The target is aminoglycoside N(6')-acetyltransferase type 1 from Eubacteriales, an enzyme that acetylates aminoglycoside antibiotics. Its binding site combines loops, strands and an acidic stretch of helix, and is met by the first and third helices of a 94-residue minibinder. All structures here are computed, and computation rather than experiment also decides whether a change strengthens, weakens or maintains binding.

Target sequence: MDRNVVFASLKDIDDITIMALQLWPNNTYEGLKEELTEILNNEKERILLYKLEDEFIGFNHVAIRHDYVEGSNSSPVGFIEGIFVKENHRGKDIAKILVRSGEEWAKSRGCTQMGSDVEFHNVESYNFHKKIGYTEVNRIICFLKNIG

Starting binder: GLYPYKLQFMDFAESMYEGLMTAKTPEEVEEAMAVKRGEYEKLLRILQEALRRATTENDKAKLRYLISRLQATYPAYMRRFEALREELERRRAQ

Structure prediction before any mutation:
Amino acid sequence: MDRNVVFASLKDIDDITIMALQLWPNNTYEGLKEELTEILNNEKERILLYKLEDEFIGFNHVAIRHDYVEGSNSSPVGFIEGIFVKENHRGKDIAKILVRSGEEWAKSRGCTQMGSDVEFHNVESYNFHKKIGYTEVNRIICFLKNIG
Amino acid sequence: GLYPYKLQFMDFAESMYEGLMTAKTPEEVEEAMAVKRGEYEKLLRILQEALRRATTENDKAKLRYLISRLQATYPAYMRRFEALREELERRRAQ
């Protein structure tokens, strides 16, 4: 594992929550902090932090999933639940390092495949995954019709 | 919040996997399938009720996602249980 990457612990919870709000801004600080605290206490999930000079500048939230994962031929599957790098540190391969560290963790848990989701309209995340060697295996398209 | 529902789903999915890996006879497969069907139906009802009570779009989206994962996961594992049962029956006949 890269020497700048550390496993998150409860002491880091406020730093993680601030970054996670930027990734998921439709949450409250208190609600997201509670959820992240539960994630840190679950052995099937991990949050990896990239640390630069006493500052956390990105995270990768990974999990071990036993549910159905499109395209997989193994179980369990490692899965990227969320990835974030602070804007002023993008373009420096930090996200790639965080992804590789998460893949190493999932492999240590017996996984041979790593999955990730992208919302259909999230072009930046889609392009990132393709650049680091992930293959699109499915898309989710939501439809709505008013019939009244 | 909603993390207890996520945990229930994660635990259910893991228990499906464990059942598939530990059943050794067609009868054990049949019993596992029956138990997991009941657990699936109960969990689906719990999630649907939580969705009906949810008041924010963020919570509704999270619950809809969990329901969709549950509804994809259960049939996929049941097909694997069926295939295992057939293979075990074949081995018994040899």

Mutated residues always belong to the binder, and the partners they contact to the target. Each round is compared with the parent sequence, the best design so far.

## Round 1: Positions 17 and 69

Tyr17 to Trp is paired with Arg69 to Leu. Tyr17 rests against target His66 and Ser75, while Arg69 forms a salt bridge with Asp67, close to the like-charged target Arg65. The pair is predicted to destabilize the complex greatly, and the parent stays. No reliable binding geometry emerges. Leucine cannot form the salt bridge, but either mutation could be responsible.

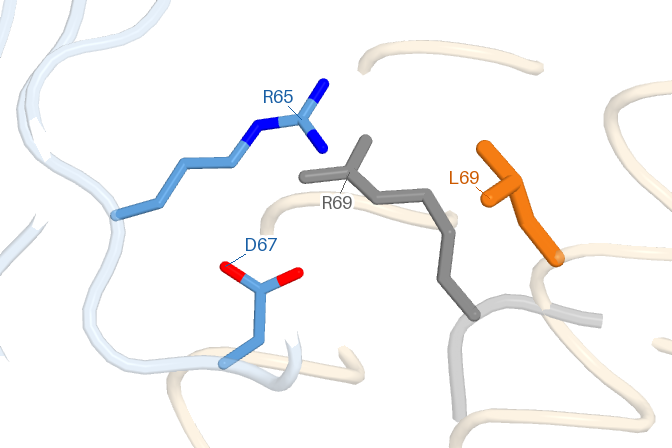
Arg69 to Leu near target Arg65 and Asp67, with the old side chain gray, the new one orange and target residues blue. Only one of the repeated predictions is pictured each time, with dashes for its possible hydrogen bonds; only those that persist from model to model count as bonds in the text.

## Round 2: Positions 14 and 17

Glu14 to Lys and Tyr17 to Lys change two neighbors of target His66, with Glu14 also bridging to Lys44. A large predicted loss rules them out. The binder's placement becomes uncertain, plausibly because repulsion replaces attraction at Lys44 and an aromatic surface disappears.

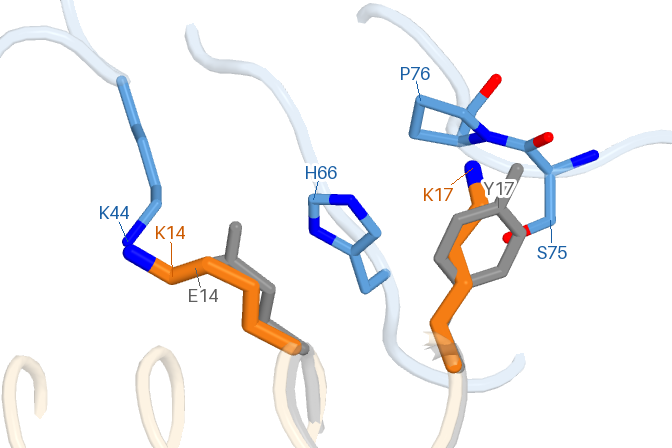
Glu14 to Lys and Tyr17 to Lys, overlaid on the parent's pose, with target Lys44, His66, Ser75 and Pro76.

## Round 3: Positions 17 and 35

Tyr17 to Trp, beside target His66 and Ser75, now accompanies Val35 to Ile, in helix 2 away from the interface. The pair is expected to enhance affinity and enters the parent sequence. Trp17 keeps both contacts, reaches Pro76 and hydrogen-bonds to the Ser75 backbone. Ile35 makes no lasting target contact, so the larger indole ring is the likelier contributor, though it is not tested alone.

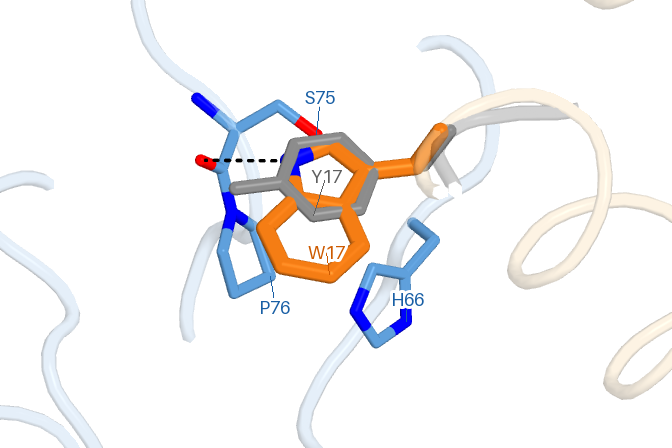
Tyr17 to Trp with target His66, Ser75 and Pro76.

## Round 4: Positions 42 and 62

Lys42 to Ala lies outside the interface, while Lys62 to Arg replaces a residue bonded to target Asn27 and Glu35. Predicted affinity is essentially unchanged, so the parent stays. Arg62 keeps the Glu35 salt bridge but loses the Asn27 hydrogen bond. Added contacts, from binder Tyr3 to Glu35 and binder Tyr65 to Asp117, may compensate.

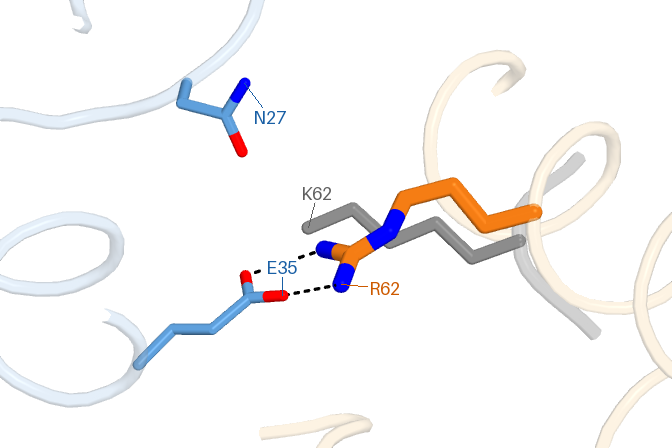
Lys62 to Arg with target Asn27 and Glu35.

## Round 5: Positions 34 and 77

Ala34 to Lys, at a position without steady target contact, comes with Tyr77 to Trp. Tyr77 hydrogen-bonds to target Ser75 and the His66 backbone. Expected affinity falls sharply, and both are discarded. The complex cannot be modelled with confidence, perhaps because tryptophan is bulkier and lacks the hydroxyl.

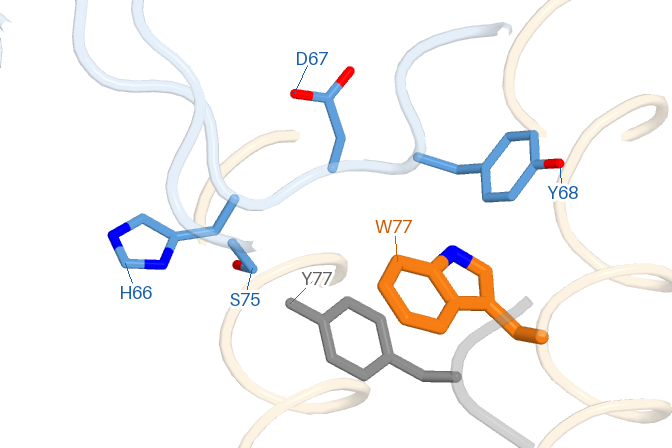
Tyr77 to Trp with target His66, Asp67, Tyr68 and Ser75.

## Round 6: Positions 14 and 58

The mutations are Glu14 to Arg and Asn58 to Gln. Glu14 contacts target Lys44 and His66, and Asn58 engages Asn26 and Asn27. The result is a predicted loss, leaving the parent in place. Gln58 retains only Asn26, Arg14 retains only His66, and binder Asp11 also loses its Lys44 salt bridge. These losses apparently outweigh new hydrogen bonds from binder Tyr65 to Arg65 and Asp117.

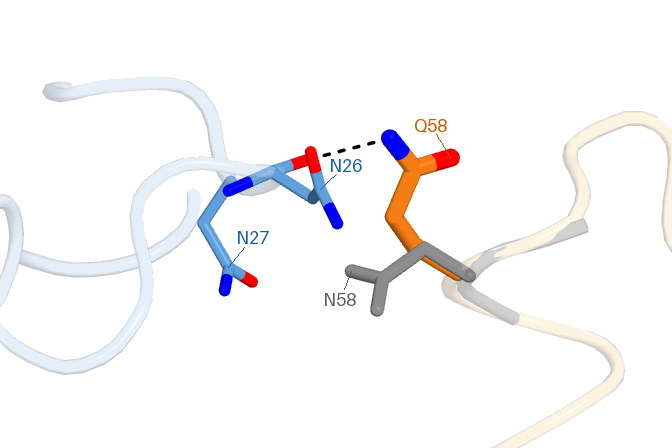
Asn58 to Gln with target Asn26 and Asn27.

## Round 7: Positions 9 and 58

Phe9 to Tyr alters a ring lying against target Asp67, and Asn58 to Arg alters the partner of Asn26 and Asn27. Together they are predicted to destabilize the complex strongly and are dropped. Tyr9 adds a hydrogen bond to Asp67, but Arg58 loses Asn26 and binder Lys62 loses Asn27. The short asparagine may fit this loop better.

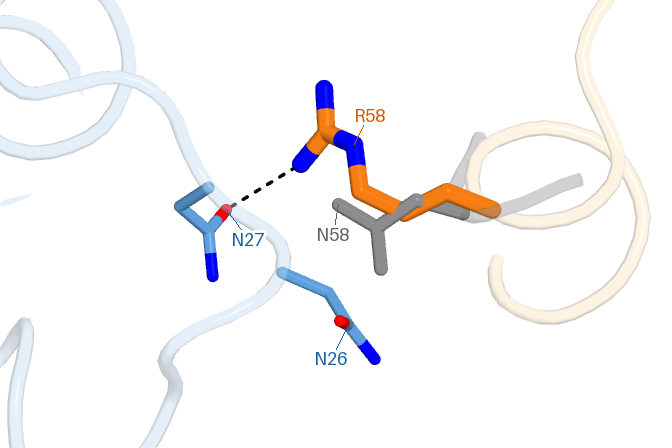
Asn58 to Arg with target Asn26 and Asn27.

## Round 8: Position 10

Met10 to Trp replaces a flexible side chain nestled against target Lys44 and Glu45. It is expected to reduce affinity greatly, so methionine stays. Trp10 contacts Asn42 and Glu45, and the binder shifts, breaking polar links from its Tyr3, Asp11 and Lys62. The rigid ring seems too bulky here.

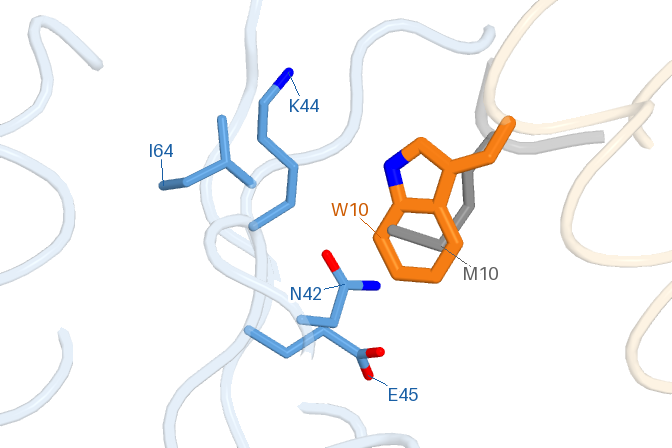
Met10 to Trp with target Asn42, Lys44, Glu45 and Ile64.

## Round 9: Position 77

Tyr77 to Phe removes the hydroxyl that bonds to target Ser75 and the His66 backbone. Predicted affinity drops, and tyrosine is retained. Phe77 only grazes His66, while binder Met10 and Trp17 lose some packing. The hydroxyl probably helps seat the surrounding interface.

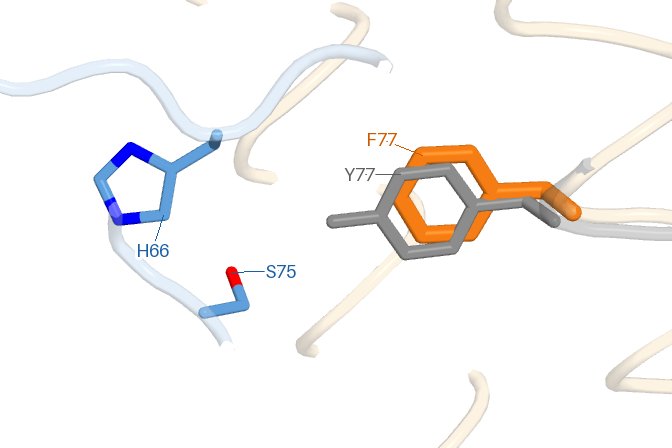
Tyr77 to Phe with target His66 and Ser75.

## Round 10: Position 19

Gly19 to Ala changes a helix 1 position with no steady target contact. This brings a predicted gain and joins the parent sequence. Ala19 also stays off the target, so contacts offer no explanation. Alanine favors helices more than glycine does and may steady this one.

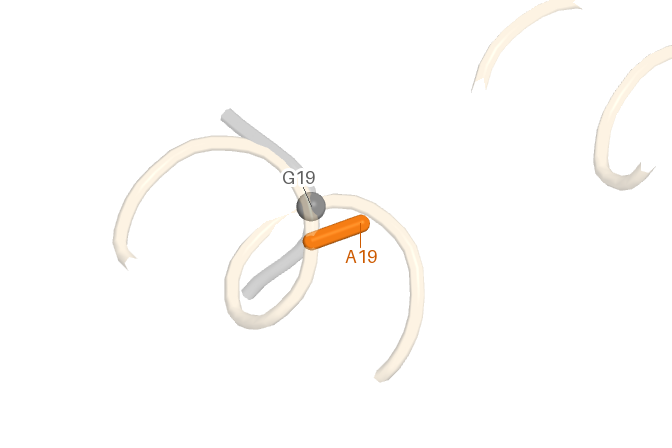
Gly19 to Ala, with no target residue close enough to draw.

## Round 11: Positions 62 and 69

Lys62 to Leu and Arg69 to Gln neutralize the partners of target Glu35 and Asp67, respectively; Lys62 also bonds to Asn27. A large predicted loss leaves the parent unchanged. No dependable pose is found, suggesting that one or both positive charges help position helix 3.

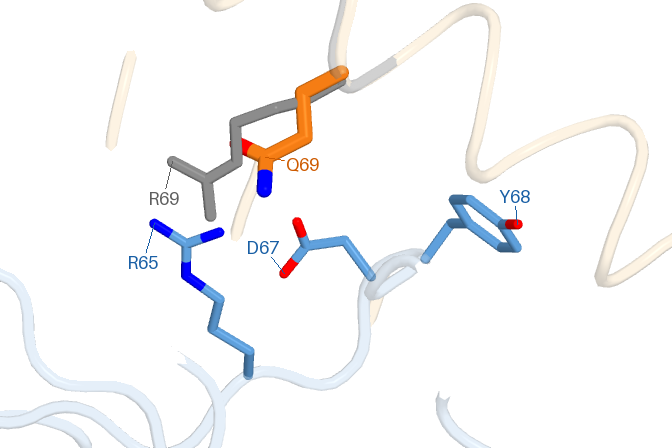
Arg69 to Gln, overlaid on the parent's pose, with target Arg65, Asp67 and Tyr68.

## Round 12: Positions 18 and 37

Glu18 to Lys and Arg37 to Lys both change residues outside the interface. The pair is predicted to stabilize the complex and is carried forward. Neither lysine makes a steady target contact, leaving the cause open. A more positive binder might suit the site's acidic residues.

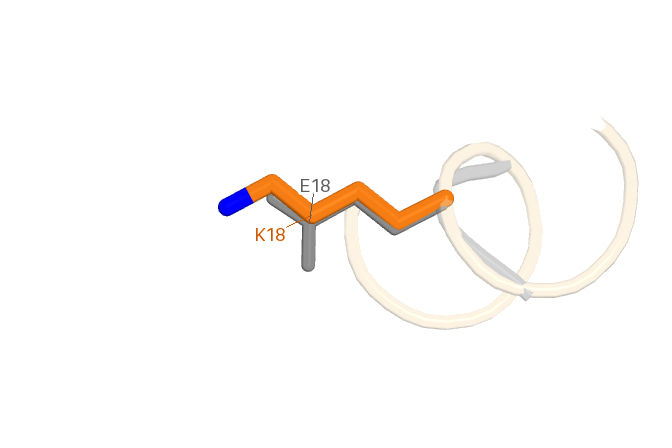
Glu18 to Lys, with no target residue near enough to show.

## Round 13: Positions 11 and 14

Asp11 to Glu and Glu14 to Met change both salt-bridge partners of target Lys44; Glu14 also touches His66. Affinity is expected to fall, and neither is kept. Glu11 disengages despite retaining its charge, and Met14 touches only His66. Losing both bridges is the likely cost, with side-chain length apparently mattering alongside charge.

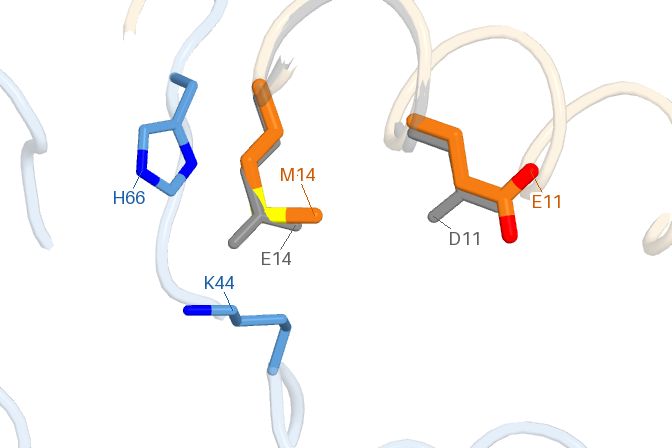
Asp11 to Glu and Glu14 to Met with target Lys44 and His66.

## Round 14: Positions 8 and 17

Gln8 to Met, outside the interface, accompanies Trp17 to Tyr, which replaces the ring covering target His66, Ser75 and Pro76. The predicted loss is large, so the parent stands. Tyr17 lacks the Pro76 contact and the Ser75 backbone bond, while Met8 remains off the target. This supports the reading of round 3, though again two positions change.

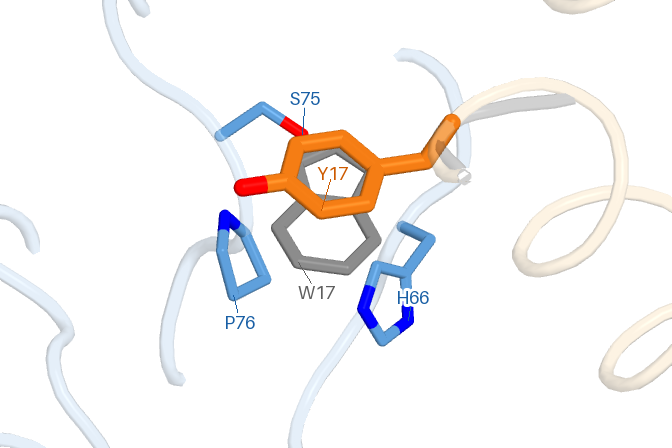
Trp17 to Tyr with target His66, Ser75 and Pro76.

## Round 15: Positions 14 and 73

Glu14 to Tyr comes with Thr73 to Phe. Glu14 meets target Lys44 and His66, while Thr73 touches Asp67 and hydrogen-bonds to the Tyr68 backbone. The pair is expected to reduce affinity severely and is set aside. Both rings pack against the target, but the backbone bond, both Lys44 bridges and binder Asn58's hold on Asn26 disappear. Packing seems a poor substitute for these polar links.

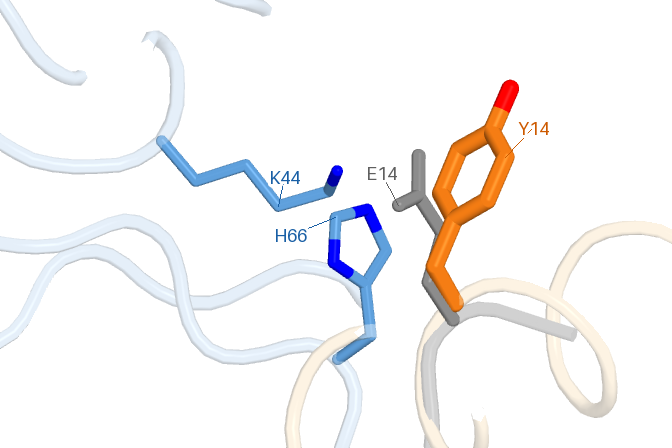
Glu14 to Tyr with target Lys44 and His66.

## Round 16: Position 14

Glu14 to Asp shortens the acid contacting target Lys44 and His66 by one carbon. The complex is predicted to be far less stable, so glutamate stays. Asp14 keeps the salt bridge and hydrogen-bonds to His66 instead of packing against it, but binder Trp17 loses its packing with Ser75 and Pro76. Glutamate's reach may let both positions engage at once.

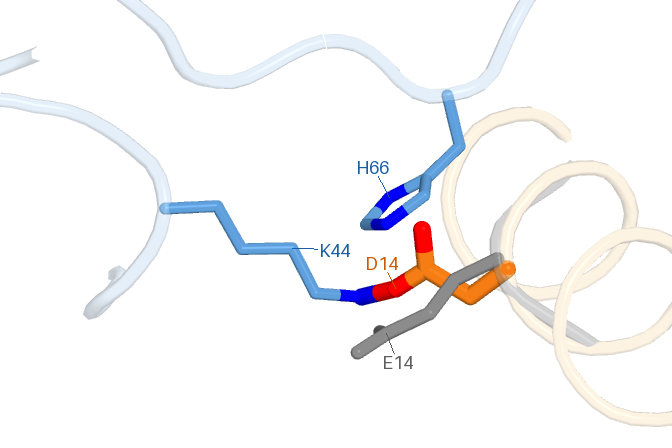
Glu14 to Asp with target Lys44 and His66.

## Round 17: Positions 3 and 69

Tyr3 to Met is combined with Arg69 to Ala. Tyr3 lies against target Glu38 and Ile39 and hydrogen-bonds to Asn42 and Glu45, while Arg69 bridges to Asp67. Another large predicted loss keeps the parent in place. Met3 merely touches Glu35 and Glu38, Ala69 has no steady partner, and binder Asn58 loses its contacts. Polar anchors at either mutated position could account for this.

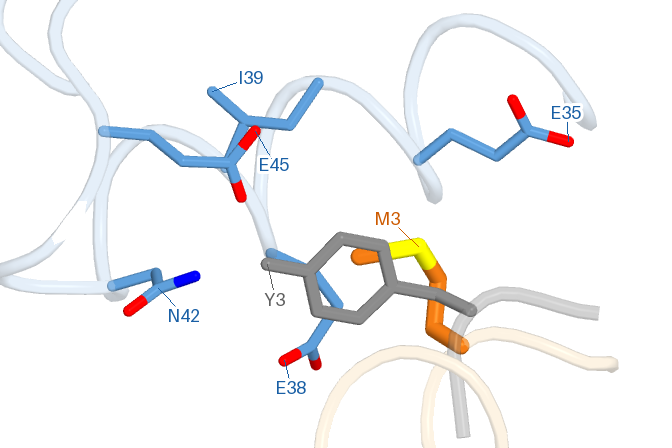
Tyr3 to Met with target Glu35, Glu38, Ile39, Asn42 and Glu45.

## What this target wants

The best design comes from round 12 and carries Tyr17 to Trp, Glu18 to Lys, Gly19 to Ala, Val35 to Ile and Arg37 to Lys. Its interface is confidently modelled, with a large predicted gain over the start.

Final binder: GLYPYKLQFMDFAESMWKALMTAKTPEEVEEAMAIKKGEYEKLLRILQEALRRATTENDKAKLRYLISRLQATYPAYMRRFEALREELERRRAQ

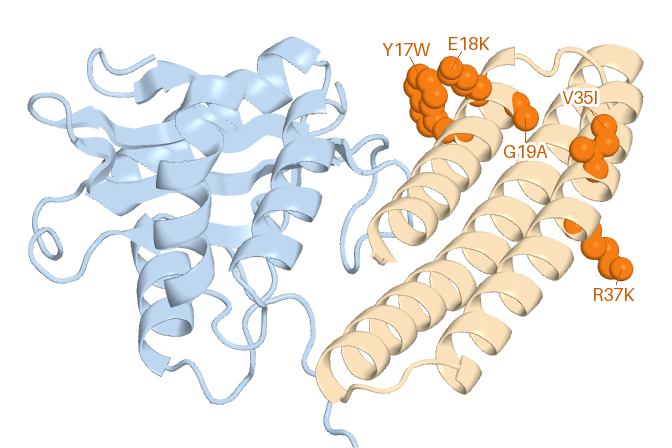
The final complex, with the target pale blue, the binder pale orange and side chains that differ from the start as orange spheres.

On binder helix 1, the predictions favor Trp17 across target His66, Ser75 and Pro76, a flexible Met10 flanked by the acids Asp11 and Glu14 at Lys44, and Tyr3 bonding to Asn42 and Glu45. On helix 3, they favor a short amide at 58 for Asn26 and Asn27, lysine or arginine at 62 for Glu35, Arg69 for Asp67, and hydroxyls at 73 and 77 for the target backbone. Away from the interface, they favor alanine over glycine at 19.

The clearest things to avoid, each predicted from a single mutation, are tryptophan's bulk at 10, a shorter acid at 14 and loss of the hydroxyl at 77. Paired mutations also argue, less directly, against removing the charges at 14, 62 and 69 or trading hydrogen bonds for nonpolar packing.